The target was a STAS/SEC14 domain-containing protein from Hymenobacter.

Target sequence: MSIIASDTPDLLTMQYRPELGVMDVRWLRPVAARELQQSYSMALEAAPATRYWLLDLRQRGPASEDDTHWVLTQFVPDLAARTRGRVYLAFLVAASQLSPEEQEAGSPMVLTDQAHVRLFAAEEPALHWLAGRQHHESD

Starting minibinder sequence: ALERAIEKVRKLKSHRPGIVEKVVRIGRKSGKVAAILNSDLSEEEKEELILNQLLLYYLEGII

Structure prediction before any mutation:
Amino acid sequence: MSIIASDTPDLLTMQYRPELGVMDVRWLRPVAARELQQSYSMALEAAPATRYWLLDLRQRGPASEDDTHWVLTQFVPDLAARTRGRVYLAFLVAASQLSPEEQEAGSPMVLTDQAHVRLFAAEEPALHWLAGRQHHESD
Amino acid sequence: ALERAIEKVRKLKSHRPGIVEKVVRIGRKSGKVAAILNSDLSEEEKEELILNQLLLYYLEGII
């Protein structure tokens, strides 16, 4: 059993999926003011030391550019520091945010010093990518 | 380097109106992009770093 208790279970589910080595975080509704950063911080504090994350934003609704900038400049570096290595983040986003080619295969990979990031419209290709990253890293 | 990176971002074909052009405008005014352009790196290295920076701006409207 891998479901992680949350202070806000109506907003966010969290579970570690040990068979996949993946931290699975899913928003259940649109975020209100200040809830985006709170959600990411809560997930960071709850997670085991895994470098492979699935984050489902399909129900999260819009967020400010300042908040999403915070994810890349604060959450991602904090996560990488905590796990002492590069992290891999697969975000599930609404299909309307992606081209048809990206809906099928995922976005181009985006690199920071601390992370590799891709966007996907569906869970299966996202998990496939994360599994491939785990195989490469364990080599 | 900048114009080639912009060409690659425009291939993203986002269904959200104007997001790619917004990213291009941000990139043209970005201090980080300017620093890359003024560096001693090769044109290929500049293009790769600028493209990645534009993709980071693209993510900021989404994640």

All structures and changes in binding described here came from a computational model assessing predicted interfaces, and none was measured.

## Round 1: Position 63

The binder's last residue was changed from I to L at position 63. The isoleucine had nestled among target L57, V71, L72 and F91, its backbone hydrogen-bonded to Y40 and R60. Introducing leucine was predicted to lower binding, so the starting sequence remained the working design. Leucine gained target T68 but lost L57, V71 and Y40, suggesting that this hydrophobic pocket was sensitive to side-chain shape.

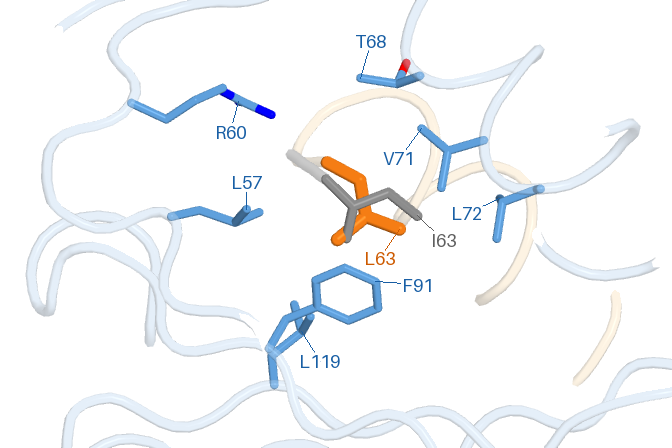
I to L at position 63 near target L57, V71, L72 and F91, with the old side chain gray, the new one orange and target residues blue. These views use one predicted model apiece and draw its polar contacts as dashes; the description keeps to bonds found in a majority of the models.

## Round 2: Position 14

Changing S to E at position 14 replaced a loop serine that only grazed target Q97. The binder with glutamate was predicted to outbind the working design by a wide margin and took its place. Glutamate itself made no stable contact, but binder K13 gained a salt bridge to target E102, and binder H15 engaged target L98 and the Q97 backbone. The benefit was probably indirect, arising from a repositioned loop.

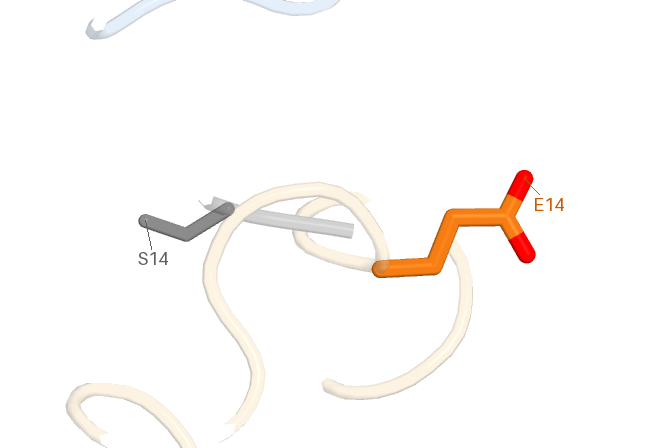
S to E at position 14, with the old binder superposed on the new pose and no target residue near enough to draw.

## Round 3: Position 63

The terminal isoleucine, seated against target L57, V71, L72 and F91, was changed from I to Y at position 63. According to the model, this likely diminished binding greatly, and it was discarded. Tyrosine could not be placed reliably, perhaps because its ring was too large for the pocket.

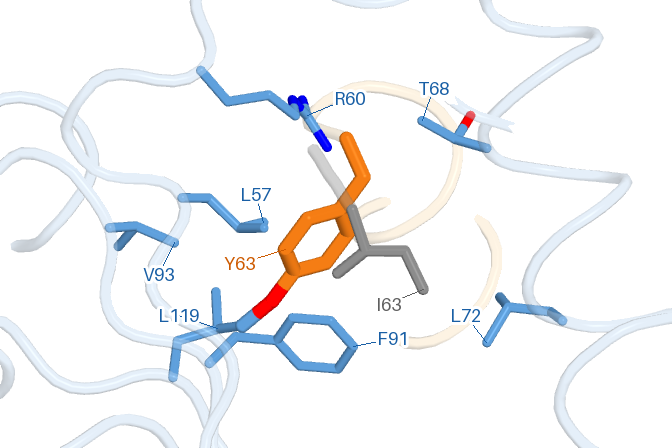
I to Y at position 63, with target L57, L72 and F91.

## Round 4: Position 56

In the binder's fourth helix, L to F at position 56 replaced a leucine resting on target V110, L111 and T112. The variant was predicted to bind worse and was dropped. Phenylalanine reached target L72 but left L111, while binder I63 lost target V71 and Y40. The larger ring may have disturbed the seating of the helix end.

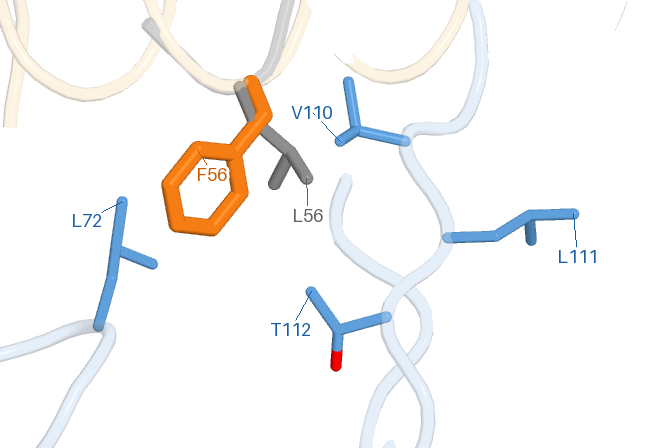
L to F at position 56, with target L72, V110, L111 and T112.

## Round 5: Position 62

Near the end of that helix, I to H at position 62 altered a residue that touched target L119 and made a backbone hydrogen bond to R60. The modelled result was a poorer binder, so isoleucine stayed. Histidine exchanged both contacts for target Q97, and binder L59 lost target V110. The polar ring probably fitted poorly against hydrophobic L119 on the target.

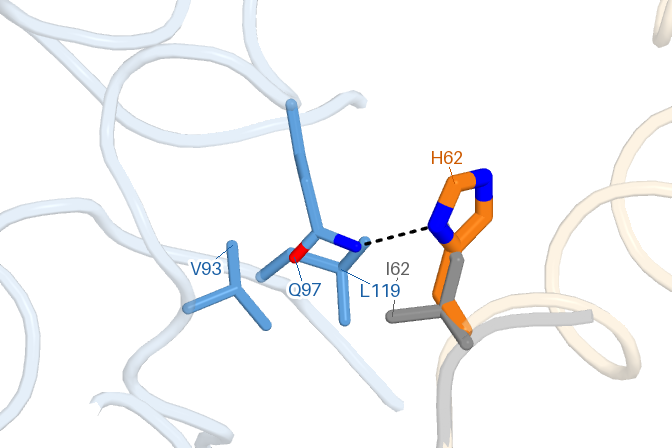
I to H at position 62, with target V93, Q97 and L119.

## Round 6: Position 15

The change of H to F at position 15 removed a loop histidine that lay against target L98 and S99 and hydrogen-bonded to the backbone of Q97 and S99. Much weaker binding was computed, and histidine was retained. The variant's pose was uncertain, but phenylalanine lacks the ring nitrogens that plausibly secured this loop.

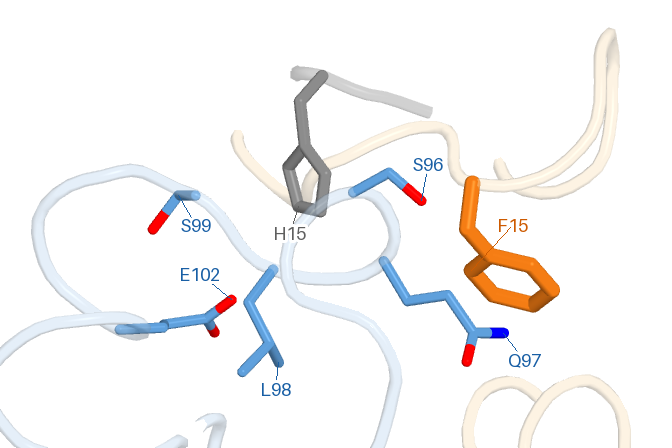
H to F at position 15, superposed on the earlier pose, with target Q97, L98 and S99.

## Round 7: Position 52

In the fourth helix, N to Y at position 52 replaced an asparagine that touched target L111 and hydrogen-bonded to its backbone. Introducing tyrosine was predicted to lower binding sharply, and the change was rejected. No dependable pose emerged; a compact amide presumably suited this close approach to the backbone better than a bulky ring.

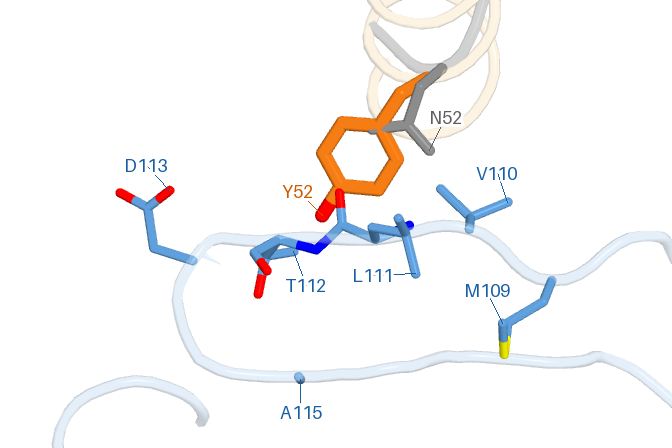
N to Y at position 52, superposed on the earlier pose, with target V110, L111 and T112.

## Round 8: Position 61

Changing G to Y at position 61 added a side chain where the fourth helix had only brushed target T68. The binder with tyrosine was predicted to outbind the working design and was carried forward.

The ring lay against target E65, binder R16 gained a hydrogen bond to target Q97, and binder I62 reached target V93 and Q97. In exchange, binder K22 lost its salt bridge to target E65, and binder I62 and I63 lost backbone bonds to target R60 and Y40, respectively. Added packing, perhaps helped by a steadier helix without the flexible glycine, apparently outweighed these losses.

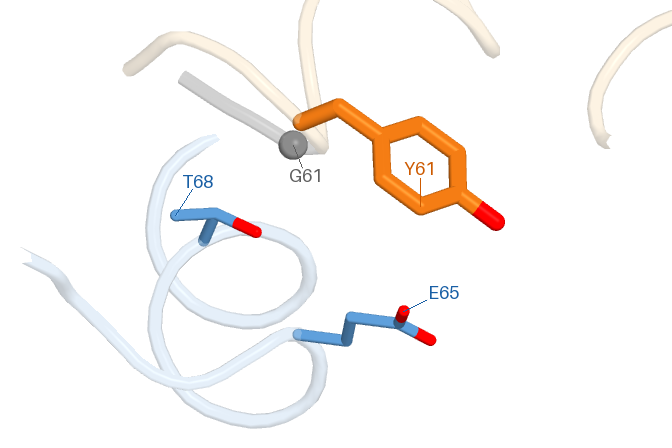
G to Y at position 61, with target E65 and T68.

## Round 9: Position 63

The change of I to V at position 63 shortened the terminal residue, which now touched target L57, L72 and F91 and bonded through its backbone to R60. The model indicated that binding likely diminished, so isoleucine remained. Valine gained target V71 and Y40 but lost L57, and binder I62 slipped from target V93 and Q97. Although branched like isoleucine, valine probably underfilled the pocket.

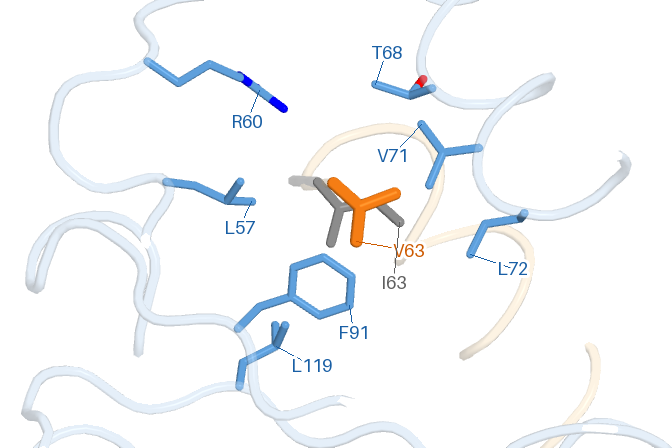
I to V at position 63, with target L57, V71, L72 and F91.

## Round 10: Position 60

In the fourth helix, E to F at position 60 replaced a glutamate that touched target H69 and L72, hydrogen-bonded to H69 and made a backbone bond to T68. The variant was expected to bind worse and was set aside. Phenylalanine kept these contacts except the hydrogen bond to target H69, a likely source of the cost, although binder L55 and I62 also lost some packing.

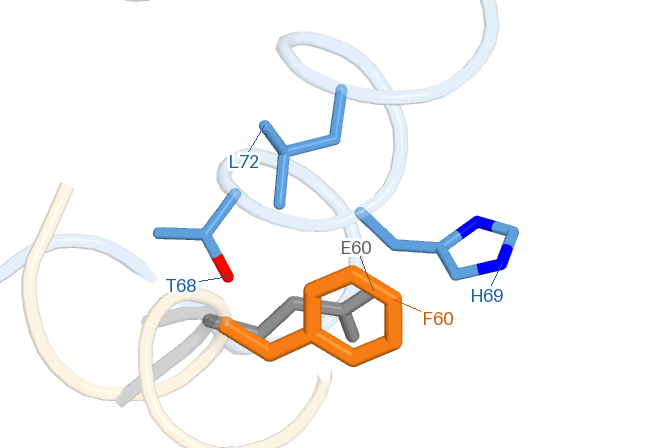
E to F at position 60, with target T68, H69 and L72.

## Round 11: Position 18

In the second helix, G to E at position 18 changed a residue with no persistent target contact. Predicted binding was on par with the working design, which was kept. Glutamate also stayed clear of the target, which probably explained the indifference.

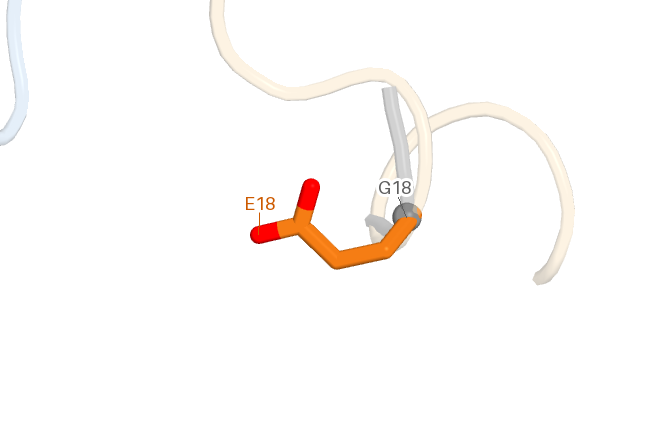
G to E at position 18, with no target residue near enough to draw.

## Round 12: Position 59

Changing L to M at position 59 altered a fourth-helix leucine lying on target V110, V117 and L119. Computed binding was essentially unaltered, and leucine stayed. Methionine met the same residues, suggesting that this patch could accept another hydrophobic chain of similar size.

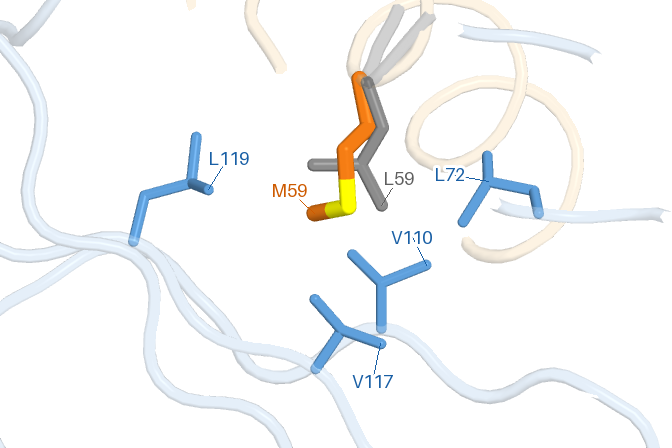
L to M at position 59, with target V110, V117 and L119.

## Round 13: Position 13

At the end of the first helix, K to F at position 13 replaced the lysine salt-bridged to target E102. Introducing phenylalanine was predicted to lower binding substantially, and it was not adopted. The ring scarcely reached target E102, and binder R16 lost its bond to target Q97. Loss of the charge pair was the likeliest cause.

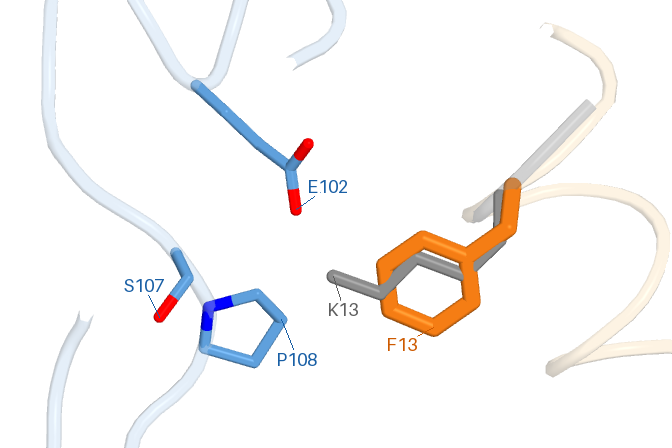
K to F at position 13, with target E102, S107 and P108.

## Round 14: Position 62

The change of I to Q at position 62 replaced an isoleucine now touching target V93, Q97 and L119. The binder with glutamine roughly matched the working design in predicted binding, and isoleucine was kept. Glutamine lost target V93 but bonded to the Q97 backbone, while binder R16 lost its own bond to that residue. Unlike histidine earlier, the flexible glutamine stayed against target L119, which may explain why it was tolerated.

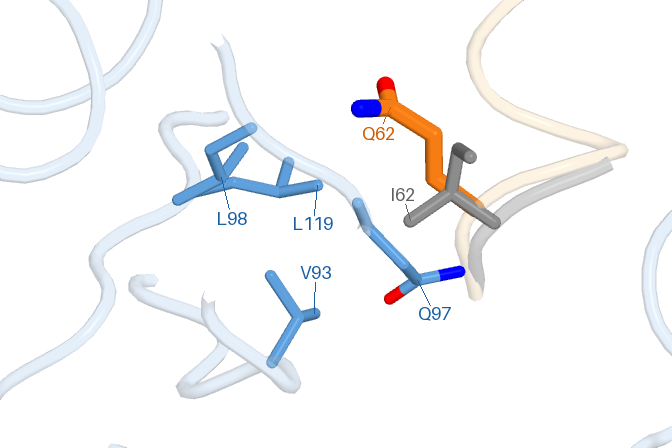
I to Q at position 62, with target V93, Q97 and L119.

## Round 15: Position 12

In the first helix, L to Q at position 12 replaced a leucine in glancing contact with target E102 and P108. By the model's account this likely had no appreciable effect on binding, and the working design stood. Glutamine touched both just as lightly, consistent with a peripheral position.

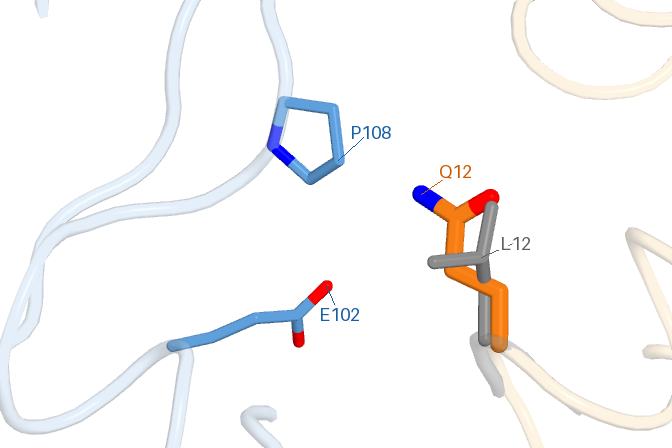
L to Q at position 12, with target E102 and P108.

## Round 16: Position 63

Changing I to K at position 63 put a charge on the residue lodged against target L57, L72 and F91. The variant was predicted to bind far worse and was rejected. Lysine left the pocket for target P62, with backbone bonds to R60 and Q97, while binder R16, L59 and E60 lost contacts. The cost of burying a charge probably displaced the terminus.

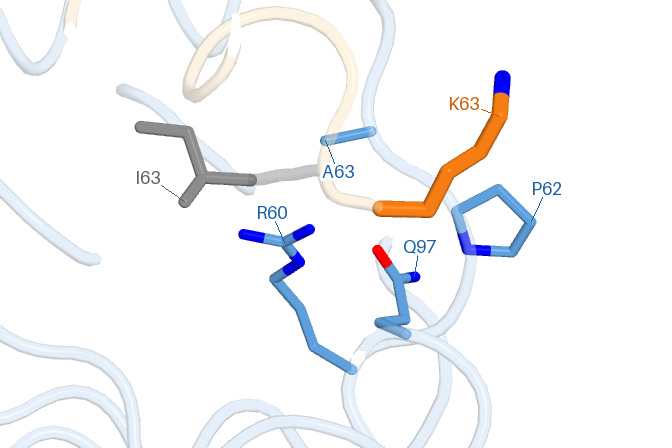
I to K at position 63, with the old binder superposed on the new pose near target R60, P62 and Q97.

## The resulting design

The best design carried S to E at position 14 and G to Y at position 61. Its interface was modelled with confidence, and it was predicted to bind far better than the starting sequence.

Final sequence: ALERAIEKVRKLKEHRPGIVEKVVRIGRKSGKVAAILNSDLSEEEKEELILNQLLLYYLEYII

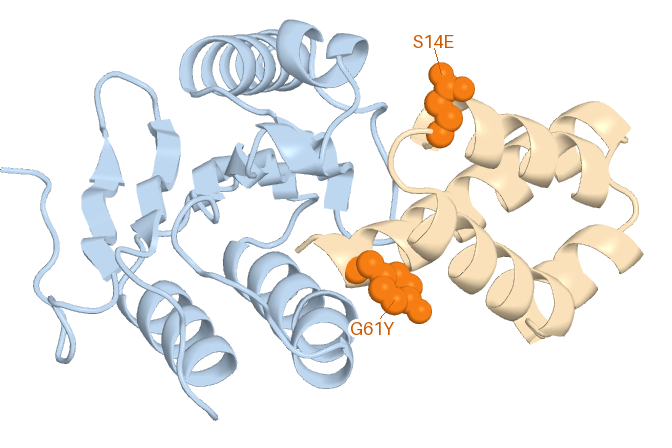
The final complex, with the target pale blue, the binder pale orange and the changed binder side chains, E14 and Y61, as orange spheres.

The predictions favored a binder whose fourth helix and terminus laid aliphatic side chains on the target's hydrophobic surface. Isoleucine was preferred at binder position 63 and leucine at 56, whereas 59 accepted leucine or methionine and 62 isoleucine or glutamine. Tyrosine at 61 extended this packing.

Around that core, they favored polar partners: binder K13 for target E102, binder E60 for target H69, and binder H15 and N52 for the target backbone. Glutamate at binder position 14 seemed to help indirectly, while 12 and 18 tolerated the polar changes tried. The changes to avoid were phenylalanine or tyrosine in place of those polar partners, a ring at 56 or 62, and any tested departure from isoleucine's size, shape or neutrality at 63.